Scientist: The target is a bacterial deoxyuridine 5'-triphosphate nucleotidohydrolase, the enzyme that hydrolyzes dUTP to dUMP. We start from a helical minibinder of 92 residues.

Target sequence: MEVNKDHPQVDVPIHSESGIFPAYASSGASGCDLTAGISDPVSLQPLERKLIPTGIRVEIPRGFEAQIRPRSGLAYRKGLSLPNTPGTIDADYRGEIKVLVINLSADEIQINPGERIAQMVFAPVVQANFHPVADESRLNATVRQEGGFGSTGE

Starting binder: GLSPAEQIAELKELIPYWSRQGDLPSELRAQMLLAEVLVKHGDPSTVDDAREALRQFDKLFREMEFASPDDQEGKEMGRARKAKLEAWLAAQ

The predicted pose of the binder on its target:
């Protein structure tokens, strides 16, 4: 058995209602494909949103999150995208992963059972230790402070 | 269904969001749909806005062509959609 992956790995317990599991398309892929865990096709009108179940539940280890992202070509070619990406799944979530999708085409589109509708990316996260300051002047100044582009002068 | 005005409003909220996220395919499709809605369902006062949406589509489409030079199907689809909307605008 050969496991030749280009990225660091983390162990993620996973349950699938259908027995179909997310897969990475290549050793270099940053995300794995999520499929529609539906029994019948689902239709969306232009700009219609729907929450699509995947049948997948995961135990994300501490220090990580999962992010739900669009599949790179799907939005352009079919018009199926995610209206609030990345969708973040915290490490303590145990519910079914569901994907909120939107139809960006001018025509009705259809999602078929088992269709790949999103990708899932695992990423390390950190929590900040906040150190309050009494006055905003104690924060380091930057050229892009509050003024934005073109407002700083020098 | 959403009215044309509601569609325009929603797209104008979503486009900046996808731009900030770097989601080029979604931003591009949203600009194309915005142009289509403005042309087909807007009043004559929105023609300049439709041209602006198409200008933004062209910019994003060139960026996508550069990033994905081997996607011939995507290039053909994008050019066909642009040509359709340009024909509609020319008829106004």
């Amino acid at each position: 058995m050969e496991v030749n992956k280009d990225h660091p790995q983390v162990d993620v317990p996973i349950h699938s209602e259908s027995g179909i599991f997310p897969a990475y398309a290549s050793s270099g892929a940053s995300g794995c494909d999520l499929t529609a865990g539906i029994s019948d096709p689902v239709s969306l009108q232009p700009l219609e949103r729907k929450l699509i179940p995947t049948g997948i539940r995961v135990e994300i280890p501490r220090g990580f999150e999962a992010q739900i992202r669009p599949r790179s070509g799907l939005a352009y070619r079919k018009g199926l995208s995610l209206p609030n990406t990345p969708g973040t799944i915290d490490a303590d979530y145990r519910g079914e992963i569901k994907v909120l999708v939107i139809n960006l085409s001018a025509d009705e589109i259809q999602i078929n059972p088992g269709e790949r509708i999103a990708q899932m990316v695992f990423a390390p996260v950190v929590q900040a230790n906040f150190h309050p300051v009494a006055d905003e002047s104690r924060l380091n100044a930057t050229v892009r402070q509050e003024g934005g582009f073109g407002s700083t002068g020098e | 269904g959403l009215s044309p005005a509601e569609q325009i409003a929603e797209l104008k909220e979503l486009i900046p969001y996808w731009s900030r996220q770097g989601d080029l395919p979604s931003e591009l499709r949203a600009q194309m749909l915005l142009a289509e809605v403005l042309v087909k369902h807007g009043d004559p006062s929105t023609v300049d806005d439709a041209r602006e949406a198409l200008r933004q589509f062209d910019k994003l489409f060139r960026e996508m062509e550069f990033a994905s030079p081997d996607d011939q199907e995507g290039k053909e689809m994008g050019r066909a959609r642009k040509a359709k909307l340009e024909a509609w605008l020319a008829a106004q």

What does the site look like?

Colleague: The target offers a short helix carrying S72, Y76 and R77, strands bearing L47, R49 and I102, and loops that include S81 to T85 and L104 to A106. The binder meets it mainly with helices 1, 2 and 4. All structures and effects on binding discussed here are computed predictions, not measurements.

Scientist: The first round combines A30→M, D71→N and G78→S. Binder A30 and G78 graze the target's L104 and Y76, respectively, and D71 forms a salt bridge with its R77. What happens?

Colleague: The set is predicted to be strongly deleterious. The model cannot place the binder reliably, so there are no new contacts to read. Crowding or the lost charge could be responsible, but no single substitution can be blamed.

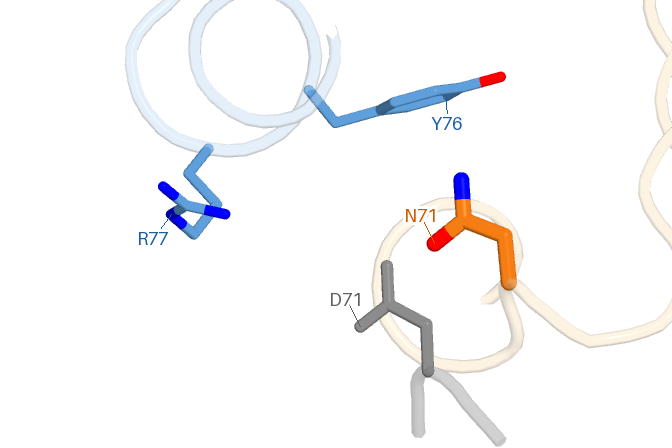
Binder D71→N near target Y76 and R77, with the old side chain in gray, the new one in orange and target residues in blue. Throughout, dashed lines are the polar contacts of just the one model drawn; a bond that most other predictions lack is treated as absent in the text.

Scientist: What about L33→I? This helix 2 leucine rests against the target's L47, L104, S105 and A106.

Colleague: It is expected to hurt badly. Isoleucine keeps L104 and S105 but loses L47 and A106. It is just as hydrophobic, yet it branches closer to the backbone, which probably stops it from spanning the patch.

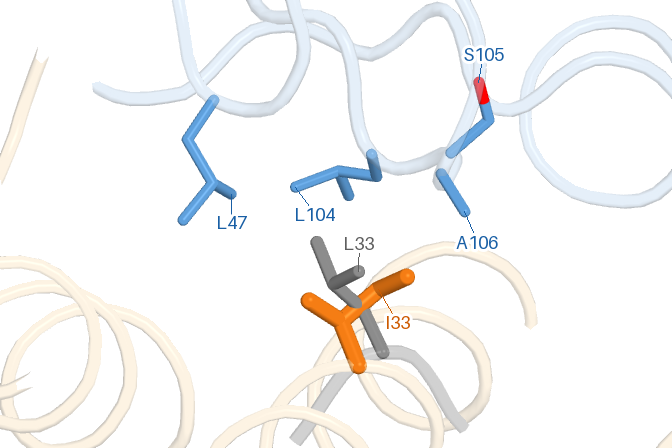
Binder L33→I with target L47, L104, S105 and A106.

Scientist: Next is A30→F alone, at the helix 2 alanine that brushes the target's L104.

Colleague: By the model, that design is far less likely to bind, and its placement is uncertain. Both designs with a larger residue here have fared this way, so I suspect there is little room, though only phenylalanine is tested alone.

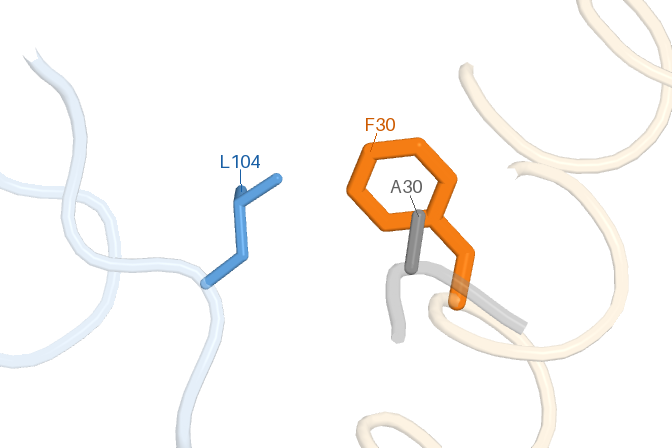
Binder A30→F beside target L104.

Scientist: And R29→Q? This helix 2 arginine hydrogen-bonds to the backbone of the target's Y76 and lies against Y76, G79 and L104.

Colleague: The substitution is predicted to diminish binding. Glutamine keeps the hydrogen bond, touches Y76 and L104, and adds A75, but G79 is lost and binder M77 leaves Y76. The hydrogen bond apparently isn't enough; arginine's longer nonpolar stem may matter.

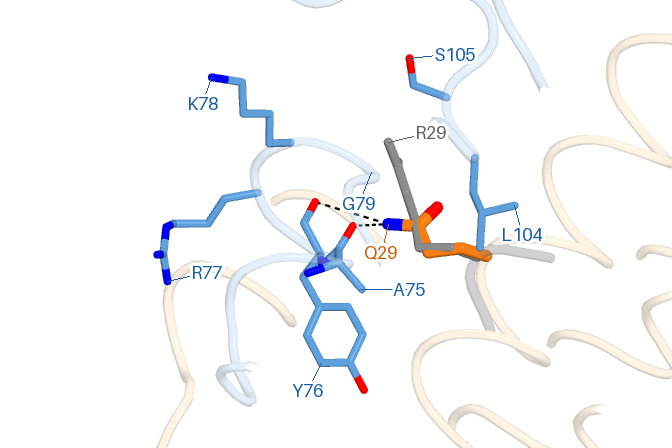
Binder R29→Q with target A75, Y76, G79, L104 and their neighbors.

Scientist: Now take E10→D, P25→V and L33→I together. Binder E10, in helix 1, pairs with the target's R49. P25, in helix 2, touches S72 and Y76, and L33 covers L47 and L104 to A106.

Colleague: They are expected to hurt a great deal. Aspartate preserves the salt bridge, valine trades S72 for A75, and isoleucine holds only L47 and L104. Binder L2 leaves L47, while R29 and F61 stop resting on Y76 and D71 moves against it. L33→I could account for the result, so we learn little about the other two.

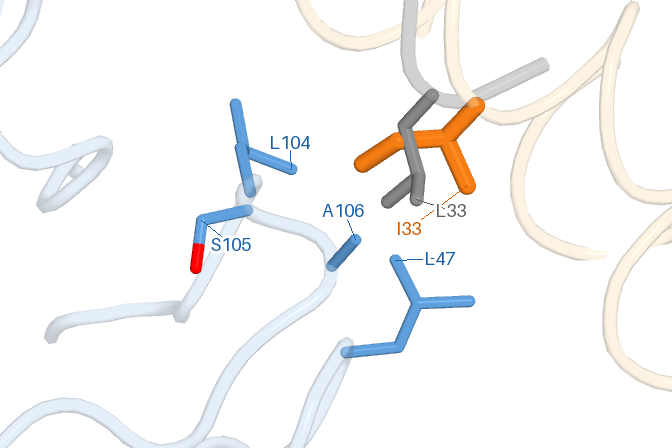
Binder L33→I with target L47, L104, S105 and A106.

Scientist: How about L14→Y, E73→R and G74→M? Binder L14, in helix 1, lightly contacts the target's R49 and I102. In helix 4, E73 lies against R77, and the backbone of G74 hydrogen-bonds to Y76.

Colleague: That combination is predicted to be deleterious. The tyrosine hydrogen-bonds to R49 and nestles against R49, P83 and I102. The methionine touches Y76 without glycine's hydrogen bond, the arginine finds no stable partner, and binder F61 loses Y76. Placing a positive charge near the target's R77 may outweigh any gains, but the effects can't be separated.

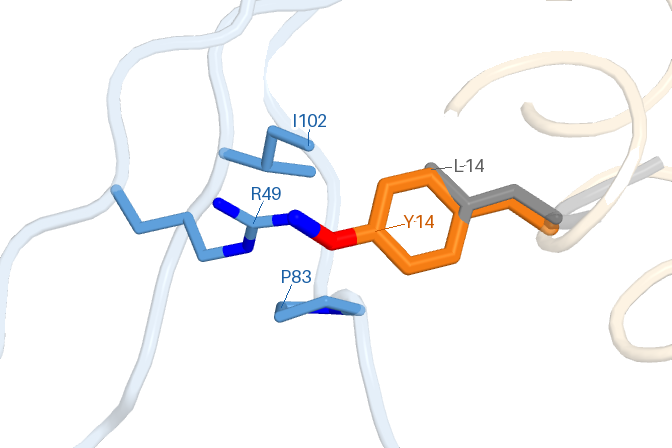
Binder L14→Y with target R49, P83 and I102.

Scientist: What does Q21→G do? That helix 1 glutamine only skims the target's T85 and P86.

Colleague: The model makes it less likely to bind. Glycine has no lasting contact with the target. Those light touches may count, or glycine's flexibility may loosen the helix.

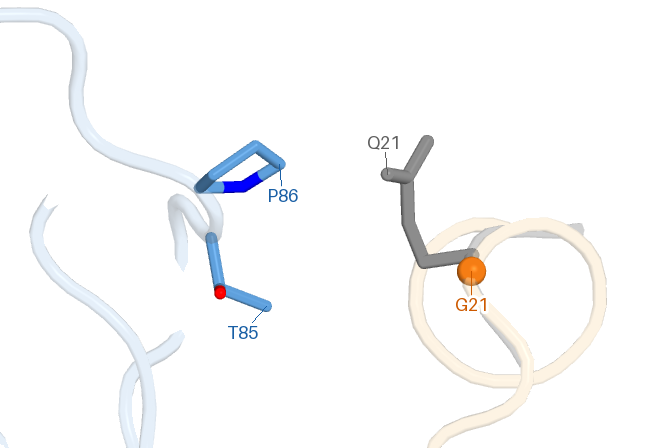
Binder Q21→G near target T85 and P86.

Scientist: Back to the arginine that meets the target's Y76, G79 and L104, this time with R29→M.

Colleague: It is predicted to be neutral, so the starting sequence remains the working design. Methionine lies against A75, Y76 and L104 without the hydrogen bond, and binder F61, G74 and M77 lose their contacts with Y76. Since methionine is tolerated and glutamine isn't, I infer that a long nonpolar stretch matters more here than charge or that bond.

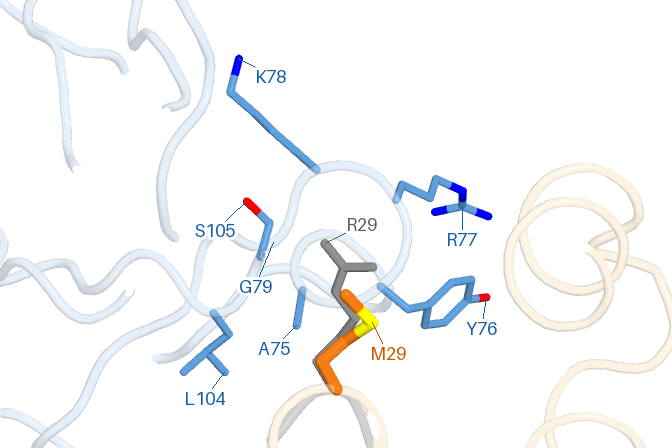
Binder R29→M with target A75, Y76, G79, L104 and their neighbors.

Scientist: Then comes A53→L, in helix 3, where the alanine has no persistent contact with the target.

Colleague: This is predicted to boost binding, and it becomes the working design. The leucine doesn't reach the target either. Binder D71 gives up its salt bridge with R77 to touch and hydrogen-bond with Y76, while R29 and F61 no longer rest on Y76. These shifts don't clearly explain the gain. Leucine may fill space within the binder and adjust how its helices sit.

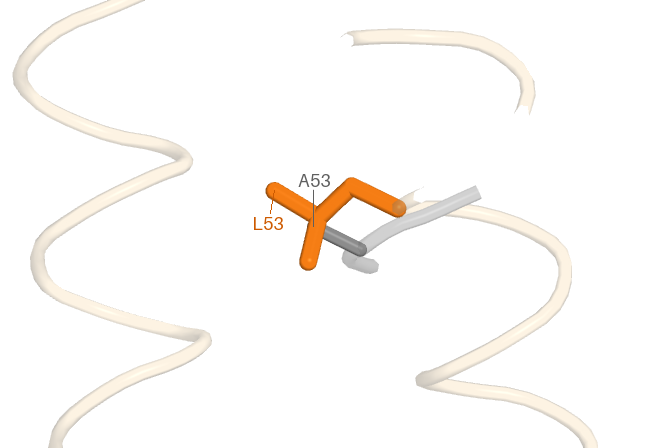
Binder A53→L, with no target residue close enough to be drawn.

Scientist: On that background, what about Q7→M, L60→A and E76→A? Binder Q7, in helix 1, touches the target's L47. Binder L60, in helix 3, and E76, in helix 4, have no steady partner on the target.

Colleague: The trio is expected to hurt. Methionine still touches L47, both alanines stay clear of the target, and binder R29 returns to Y76. The contacts offer no explanation, though trimming L60 might weaken the binder's own packing.

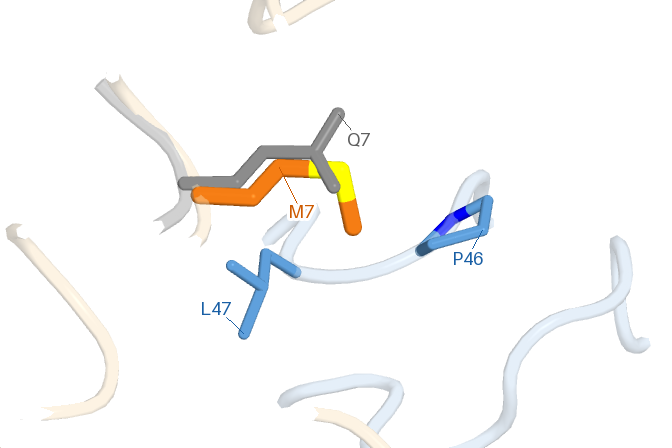
Binder Q7→M beside target P46 and L47.

Scientist: And A5→E, at a helix 1 position that doesn't engage the target?

Colleague: It is predicted to leave binding about the same and isn't kept. Glutamate makes no contact either, as one would expect if it faces solvent.

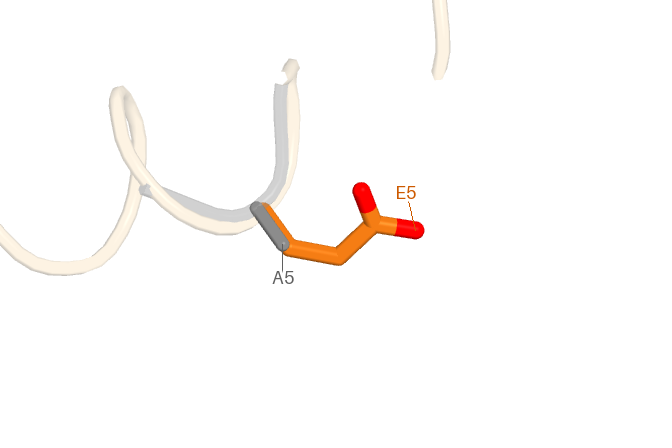
Binder A5→E, with no target residue near enough to show.

Scientist: The next round has P44→D, M64→Q and E76→A. Binder P44, in a loop, and E76 are out of contact, while M64, in another loop, leans on the target's Y76.

Colleague: Together they are predicted to be beneficial, and all three enter the working design. None of the new residues holds a steady contact with the target. However, binder R29 now lies against A75, Y76 and S105, while Y17 loses its hydrogen bond to the T85 backbone. Better seating of R29 may be the reason, but no one substitution earns the credit.

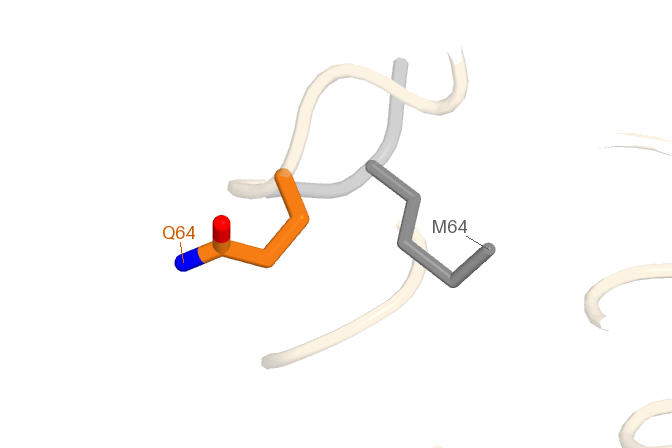
Binder M64→Q, with the old binder laid onto the new pose and no target residue close enough to be drawn.

Scientist: What about W18→L? This helix 1 tryptophan hydrogen-bonds to the backbone of the target's L82 and sits against P83, I102 and L104.

Colleague: That is predicted to diminish binding sharply. Leucine merely grazes L104. Binder R29 also stops resting on A75 and Y76, and E36 loses A106. Tryptophan offers both a broad hydrophobic face and a ring NH for a backbone carbonyl, and leucine probably fails to replace either.

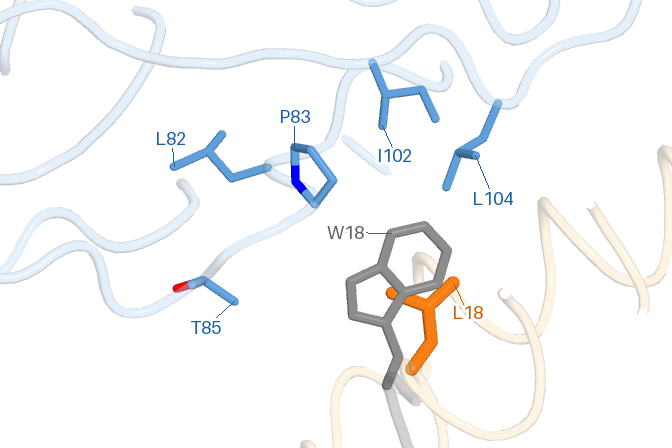
Binder W18→L with target L82, P83, T85, I102 and L104.

Scientist: A5→E comes up again, now in the updated working design, where the alanine is still out of contact.

Colleague: Again it is predicted to be neutral and is left out. Glutamate stays away from the target, so this position seems indifferent to the added charge.

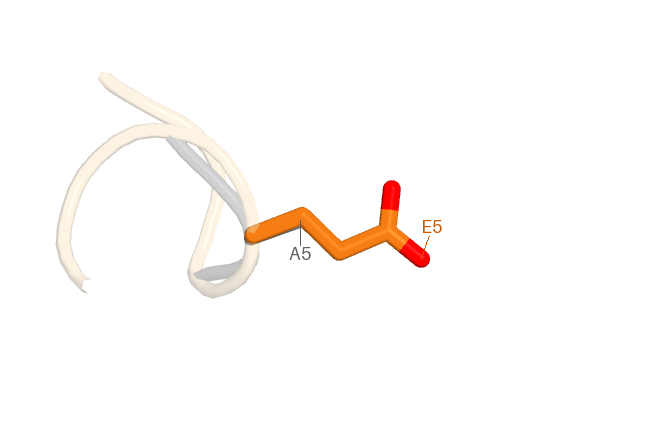
Binder A5→E, with no target residue within drawing range.

Scientist: And R29→A? The arginine now touches the target's A75, Y76, G79, L104 and S105, and hydrogen-bonds to the backbones of Y76 and L104.

Colleague: By the model, the binder becomes much less likely to bind. Alanine retains only A75 and L104. Binder Q64 moves against Y76, but P25 loses S72, and D70 loses its hydrogen bonds to S72 and the G73 backbone. Taken with glutamine and methionine, this suggests that the position needs a long side chain with ample nonpolar surface.

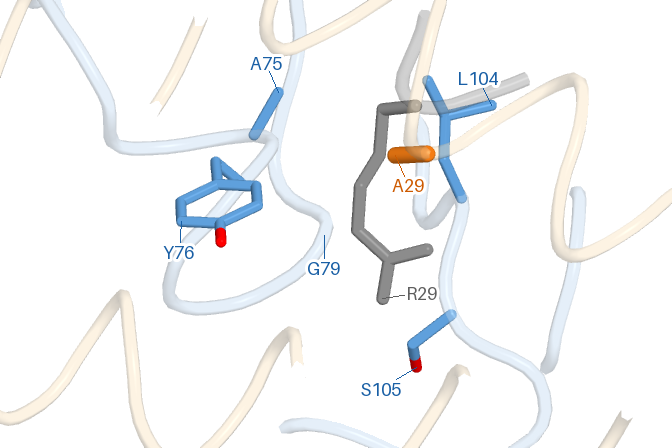
Binder R29→A with target A75, Y76, G79, L104 and S105.

Scientist: What if A5→E, Q7→M and L60→A come together? Of the old residues, only Q7 touches the target, at L47.

Colleague: They are predicted to be severely deleterious. Methionine keeps L47, and the other two remain out of contact. Binder Y17 regains its bond to T85 and F66 meets Y76, but W18 loses P83, L28 loses Y76 and R29 loses S105. A5→E looks neutral alone, so suspicion falls on Q7→M and L60→A, which also share an earlier unfavorable round. We can't tell which matters more.

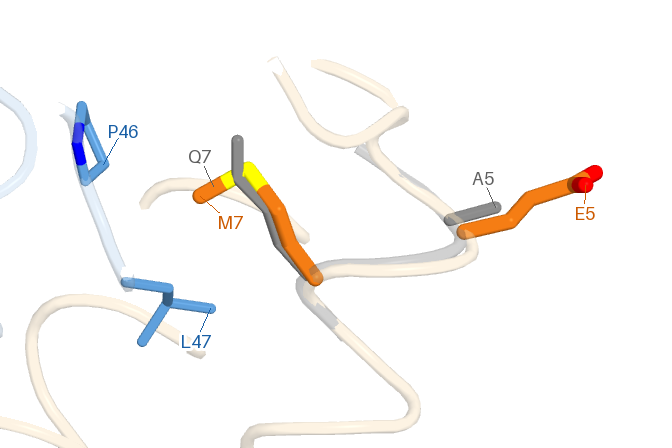
Binder Q7→M and A5→E, with target P46 and L47.

Scientist: Which design comes out best overall?

Colleague: The one carrying P44→D, A53→L, M64→Q and E76→A. It is predicted to be far more likely to bind than the start, and the model is confident in its interface, although none of the four new residues steadily touches the target.

Final binder: GLSPAEQIAELKELIPYWSRQGDLPSELRAQMLLAEVLVKHGDDSTVDDARELLRQFDKLFREQEFASPDDQEGKAMGRARKAKLEAWLAAQ

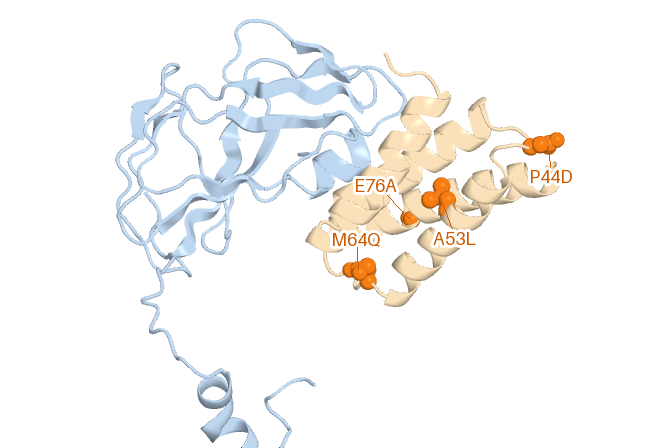
The whole final complex, with the target in pale blue, the binder in pale orange and side chains that differ from the start as orange spheres.

Scientist: So what does this target want from a binder?

Colleague: The predictions favor well-fitted nonpolar cover around the target's L104. That means tryptophan at binder position 18, which also bonds to the L82 backbone, and leucine at 33, reaching from L47 to A106. Position 29 needs a long side chain between Y76 and L104: arginine serves, and methionine is tolerated in the starting design.

Around that center, binder L2, Q7 and L11 cover the target's L47, while P25, L28 and M77 surround its Y76. Acidic residues meet the target's arginines, with E10 at R49 and both D70 and E73 at R77, though their individual worth is untested.

The predictions argue against isoleucine at 33, leucine at 18, alanine or glutamine at 29, bulk at 30, glycine at 21, and pairing Q7→M with L60→A. They favor keeping the central contacts intact and exploring the positions behind them, which may shape how the binder sits.